The target is bacterial trans-aconitate 2-methyltransferase.

Target sequence: MSSLSFSSLLTSWDQQQGAYIAEREARFNAQLDVLELSVGQDFQVLDLACGPGSLSLRILQRFPQARVTAVDLDPLLLAIARGALAQYGDRIRIIQADLADPACLSSLDDPAPQAVVSSTALHWLMPEHLGVLYRQYR

Starting minibinder sequence: SKIDKIKKKAKKLFDILSSSSSSSSSSSSFDFFVIIFDDDGNQIIIEYKKGALYLKYKKKDDDKFEIIAELEKQ

All structures and binding outcomes here are computed predictions, and none has been measured.

Does F32Q leave binding intact? No, predicted binding is severely impaired. In the binder's first strand, Phe32 rests against target Arg27 and Gln31, whereas with glutamine the binder cannot be placed reliably. The aromatic ring probably supplies packing that an amide cannot replace.

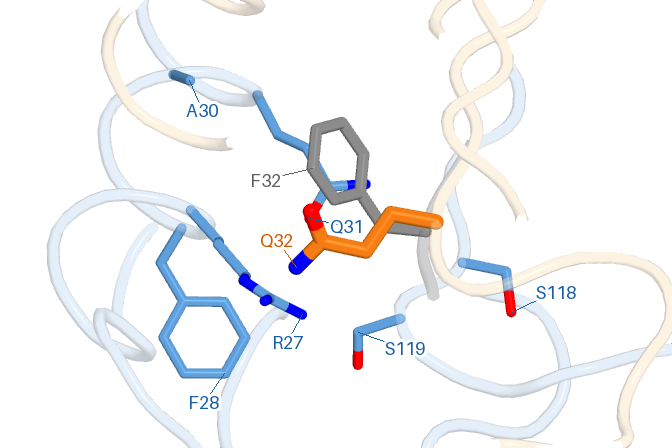
F32Q beside target Arg27 and Gln31, with the old side chain gray, the new one orange and target residues blue. In every panel, a dashed line is a polar contact in that particular model; the text goes by what most predictions agree on, which may be fewer bonds.

Should I prioritize F37N when choosing which binders to make? No, predicted binding falls. First-strand Phe37 contacts target Val116 and Tyr134. Asparagine keeps the backbone hydrogen bond to target Gln114 and adds a bond to Pro113's backbone, but its packing moves to Gln114 and Tyr137. The extra bond apparently cannot make up for losing a hydrophobic side chain.

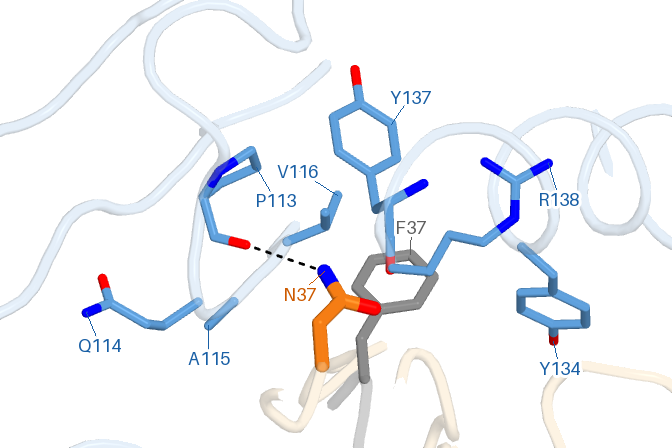
F37N among target Pro113, Gln114, Val116, Tyr134 and Tyr137.

What does I36D do to affinity for the target? It sharply reduces predicted affinity. First-strand Ile36 lies against target Ser38 and Val39, and the aspartate variant has no dependable bound structure. Burying a charge there is probably costly.

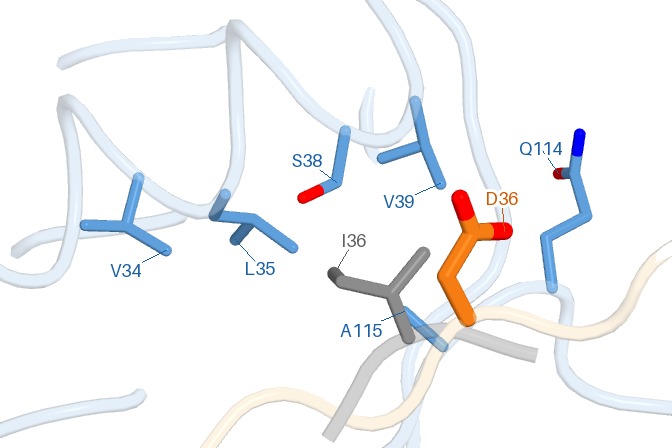
I36D near target Ser38 and Val39.

Is binding preserved with Y48D? No, modelled binding weakens. Tyr48, in the binder's second strand, leans on target Arg27, which aspartate hardly reaches. Binder Phe30 also loses its backbone hydrogen bond to that arginine. Reach seems to matter more here than a complementary charge.

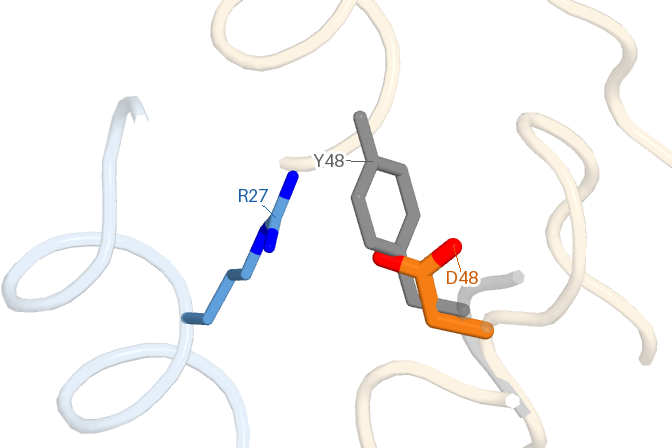
Y48D beside target Arg27.

Does L17E deserve priority? No, binding is expected to fall. Leu17, in the binder's first helix, covers target Ala26 and Arg27, while glutamate only grazes them. This patch appears to prefer a nonpolar partner despite the arginine.

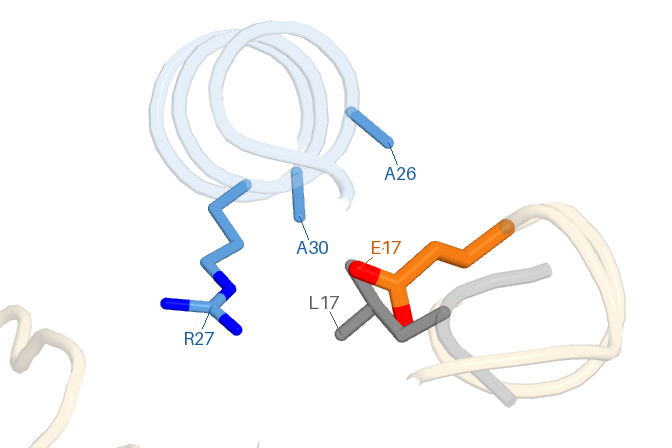
L17E near target Ala26 and Arg27, with the old binder laid onto the new pose.

How does F37Q affect affinity? Predicted affinity drops steeply. Glutamine loses Phe37's backbone bond to target Gln114 and its packing against Val116 and Tyr134. The binder shifts, and its Ile36 leaves target Val39. As with asparagine, an amide seems a poor fit for this part of the strand.

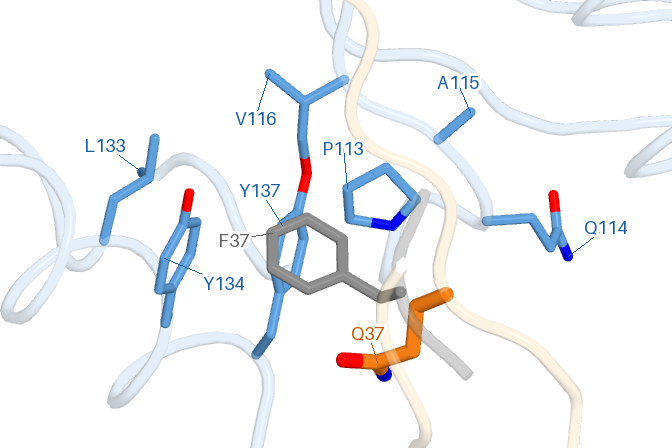
F37Q among target Gln114, Val116, Tyr134 and Tyr137.

Does Q43L leave binding intact? No, it impairs predicted binding. Second-strand Gln43 only brushes target Gly131, and leucine does little more at target Leu130 and Tyr134. Binder Lys60 gains contact with target Tyr134 while binder Leu17 loses target Arg27, but these changes do not clearly explain the decline.

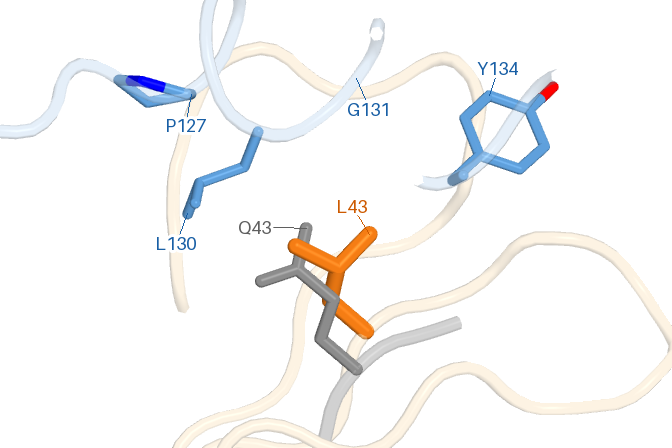
Q43L near target Leu130, Gly131 and Tyr134.

Should I move F37I up the list? There is no particular reason to, as predicted binding is about the same. Isoleucine retains the backbone bond to target Gln114 without the ring's packing against Val116 and Tyr134. Set beside the two amides, this suggests that hydrophobic character matters more than the ring itself. The parent sequence keeps Phe37.

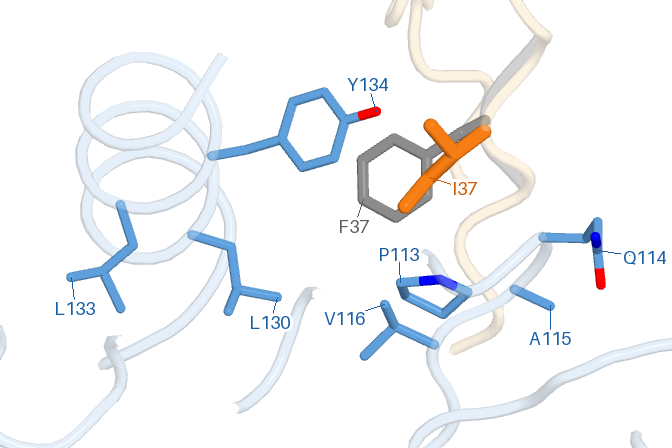
F37I beside target Gln114, Val116 and Tyr134.

Please excuse the basic question, but what does S26H do to affinity? It leaves computed affinity essentially alone. Neither serine nor histidine makes lasting contact with the target from this binder loop position, which probably explains the indifference. The substitution is not kept.

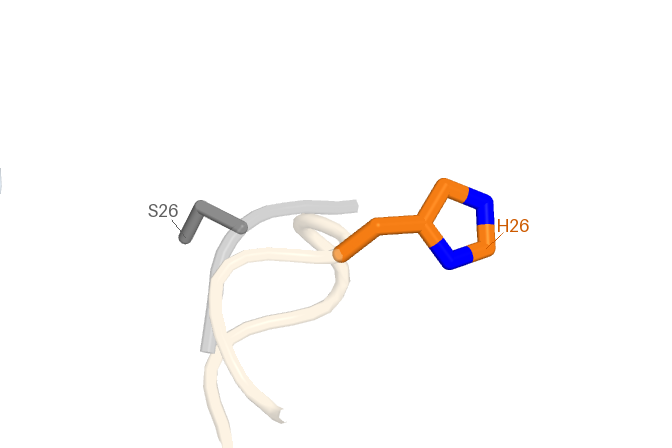
S26H with the old binder laid onto the new pose and no target residue close enough to draw.

Does binding hold up with F33M? Yes, and it is predicted to improve. Methionine preserves the first strand's backbone bond to target Ser118, though the ring's packing there disappears. Elsewhere, binder Lys5 meets target Leu37, and binder Gln43 hydrogen-bonds to the backbone of target Pro127. A flexible side chain may let the binder settle more comfortably. F33M enters the parent sequence.

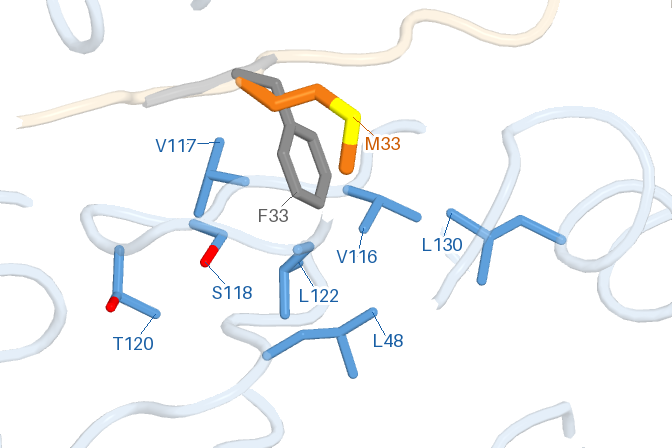
F33M among target Val116, Ser118 and Leu122.

Is F32N worth prioritizing? No, predicted binding falls. Asparagine hydrogen-bonds to target Arg27 and Gln31 but gives up Phe32's contact with target Ala30, and binder Leu17 loses target Ala26. Together with F32Q, this suggests that polar groups are a poor exchange for the ring's broad surface.

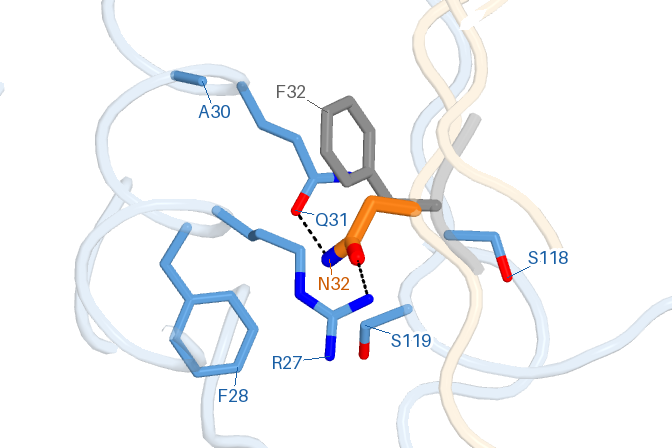
F32N beside target Arg27, Ala30 and Gln31.

What happens to affinity with V34R? Modelled affinity is greatly reduced. The binder's first-strand Val34 nestles among target Gln31, Val34 and Val117. Arginine instead makes a backbone bond to target Ser118 in a shifted complex, where binder Phe32 leaves target Arg27 and Ala30. The site probably cannot accommodate a long, charged side chain.

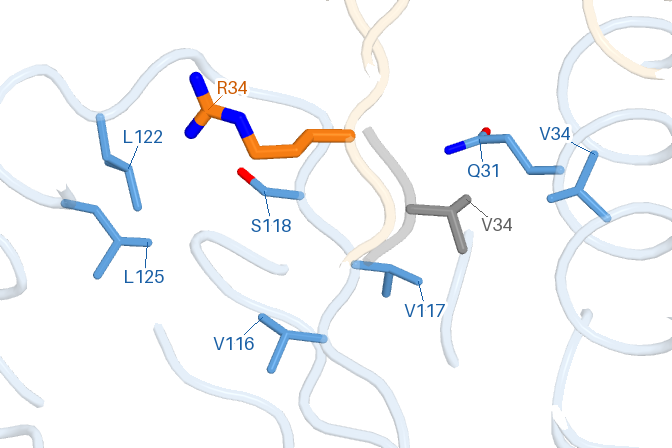
V34R among target Gln31, Val34, Val117 and Ser118.

Does I35L leave binding intact? Yes, and it improves predicted binding. Leucine keeps the first strand's backbone bond to target Val116 and its contact with Leu130, and adds packing against Val116. Binder Lys9 also gains a salt bridge to target Asp33. Leucine's different branching may fit this hydrophobic surface better. I35L joins F33M in the parent sequence.

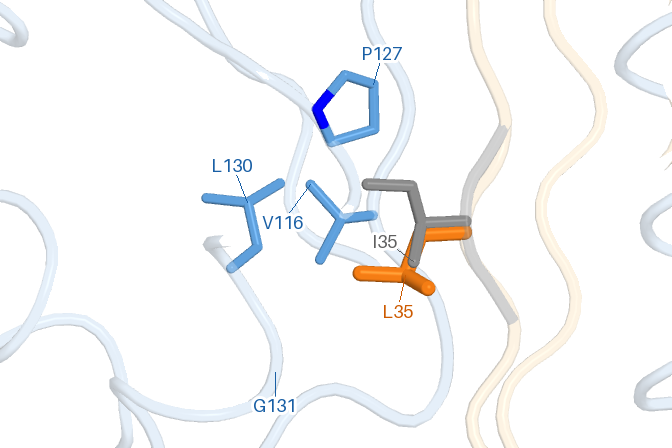
I35L near target Val116 and Leu130.

Should I prioritize L35P? Yes, predicted binding rises. Proline still contacts target Val116 and Leu130 and retains a backbone bond to Val116, which it can accept through its carbonyl despite lacking an amide hydrogen. The binder shifts, bringing its Ile6 against target Ser38 and its Lys12 against Leu37, while its Lys9 bonds to that leucine's backbone. Proline often disrupts strands, so the benefit may come from this repositioning. Pro35 replaces leucine in the parent sequence.

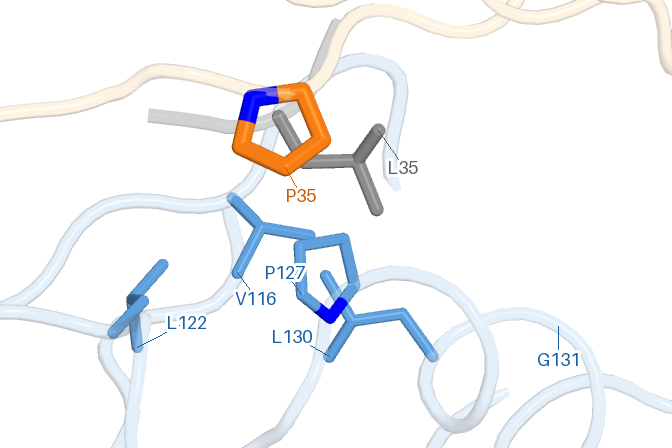
L35P near target Val116 and Leu130.

What does F30R do to affinity? It cuts predicted affinity sharply. In the parent sequence, loop residue Phe30 spreads across target Glu23, Ala26, Arg27 and Ala30. With arginine, no convincing complex emerges. Losing the ring and bringing positive charge near target Arg27 may both contribute.

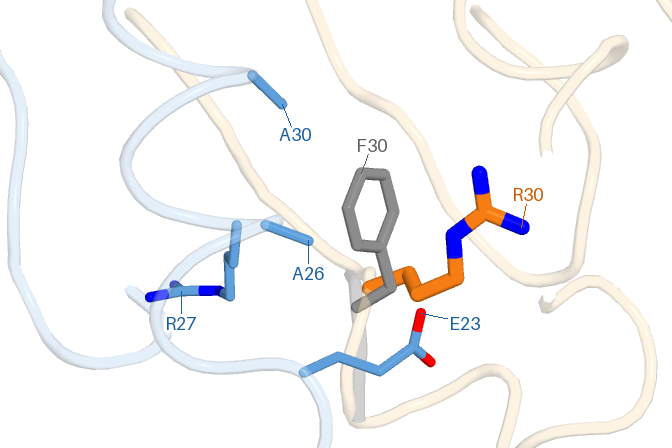
F30R near target Glu23, Ala26, Arg27 and Ala30, with the variant laid onto the earlier design's pose.

Is binding preserved with M33I? No, modelled binding is badly impaired. Binder Met33 now lies against target Leu122, His123 and Pro127, and isoleucine leaves the binder's placement uncertain. Since phenylalanine was also accommodated earlier, the trouble may be isoleucine's shorter reach or its branching close to the backbone.

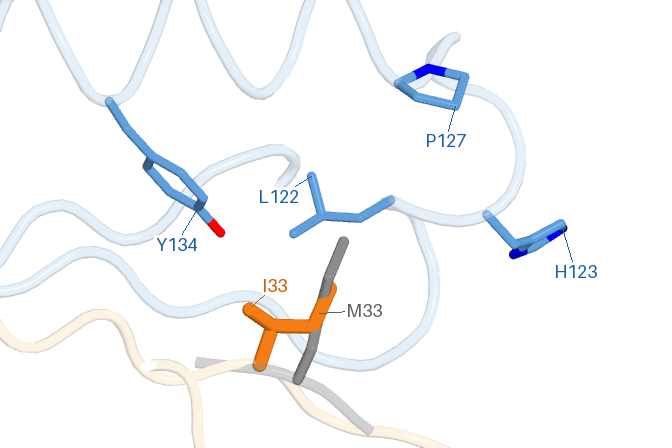
M33I beside target Leu122, His123 and Pro127.

Should F30G be among the first binders I make? No, predicted binding falls a long way. Glycine only skims target Glu23 and Arg27, and the binder's helix loses contacts from Lys12 to target Leu37 and from Leu17 to target Val34. As F30R also suggests, the ring probably anchors this region.

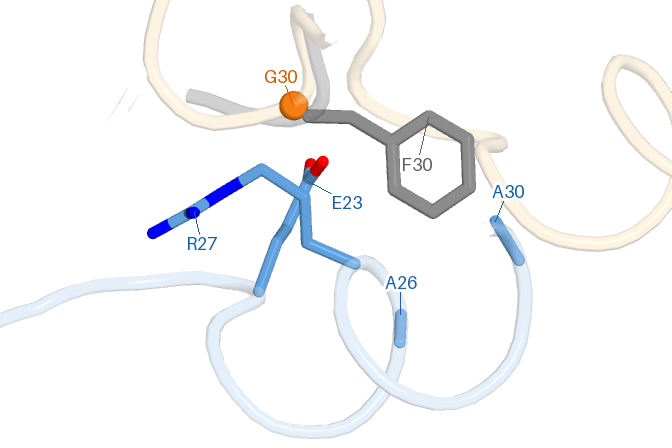
F30G near target Glu23, Ala26, Arg27 and Ala30.

How does S23K affect affinity? Predicted affinity stays about level. Binder loop residue Ser23 hydrogen-bonds to target Glu23, whereas lysine rests against it without forming a salt bridge. The exchange appears roughly even, and the parent sequence keeps serine.

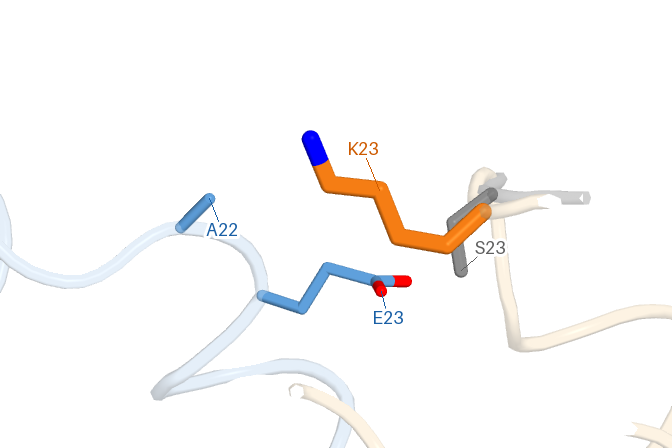
S23K beside target Ala22 and Glu23.

Does L17E leave binding intact in the current parent sequence? No, predicted binding is severely impaired. Binder Leu17 now sits against target Ala30 and Val34, and the glutamate variant finds no reliable placement. These nonpolar neighbors may explain why the penalty is larger than in the earlier L17E trial.

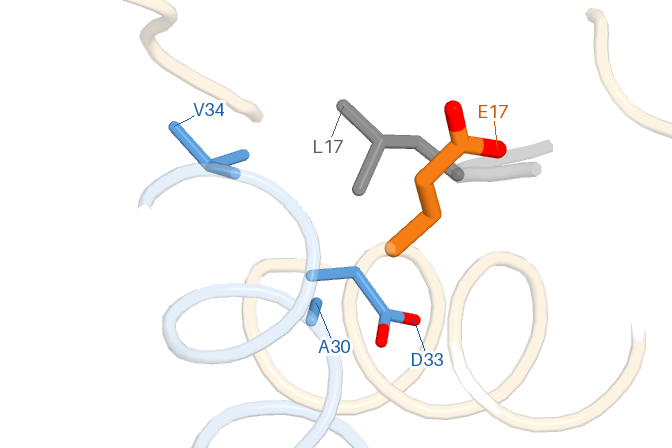
L17E near target Ala30, Asp33 and Val34, with the variant laid onto the earlier design's pose.

The best design overall carries F33M/I35P, with the proline reached by way of leucine. Its interface is confidently modelled, and it is predicted to bind far better than the starting design.

Final sequence: SKIDKIKKKAKKLFDILSSSSSSSSSSSSFDFMVPIFDDDGNQIIIEYKKGALYLKYKKKDDDKFEIIAELEKQ

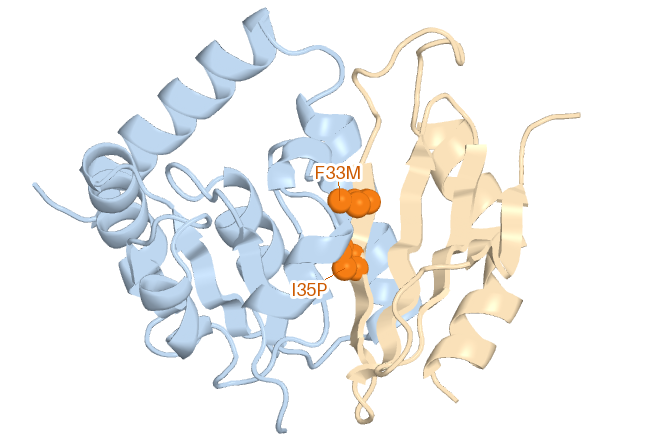
The whole final complex, with the target pale blue, the binder pale orange and the F33M/I35P side chains as orange spheres.

For this target, the predictions favor a hydrophobic binder strand that makes backbone bonds to target Gln114 and Val116. Along it, they favor aromatic Phe32 against target Arg27, Ala30 and Gln31, flexible Met33 near target Leu122, His123 and Pro127, and compact Val34 against target Val34 and Val117. Binder position 35 does best with proline among the residues tried, position 36 prefers isoleucine to aspartate, and position 37 accepts phenylalanine or isoleucine. Beside the strand, the binder's Phe30 ring and nonpolar Leu17 cover the target helix around Ala30.

Binder loop positions 23 and 26 tolerate the substitutions tried, while Gln43 and Tyr48 fare better than their replacements. The predictions argue against charges or amides at the hydrophobic contact positions, glycine at 30 and isoleucine at 33. Above all, they favor keeping well-fitted nonpolar packing, even where a replacement offers a new hydrogen bond or an opposite charge.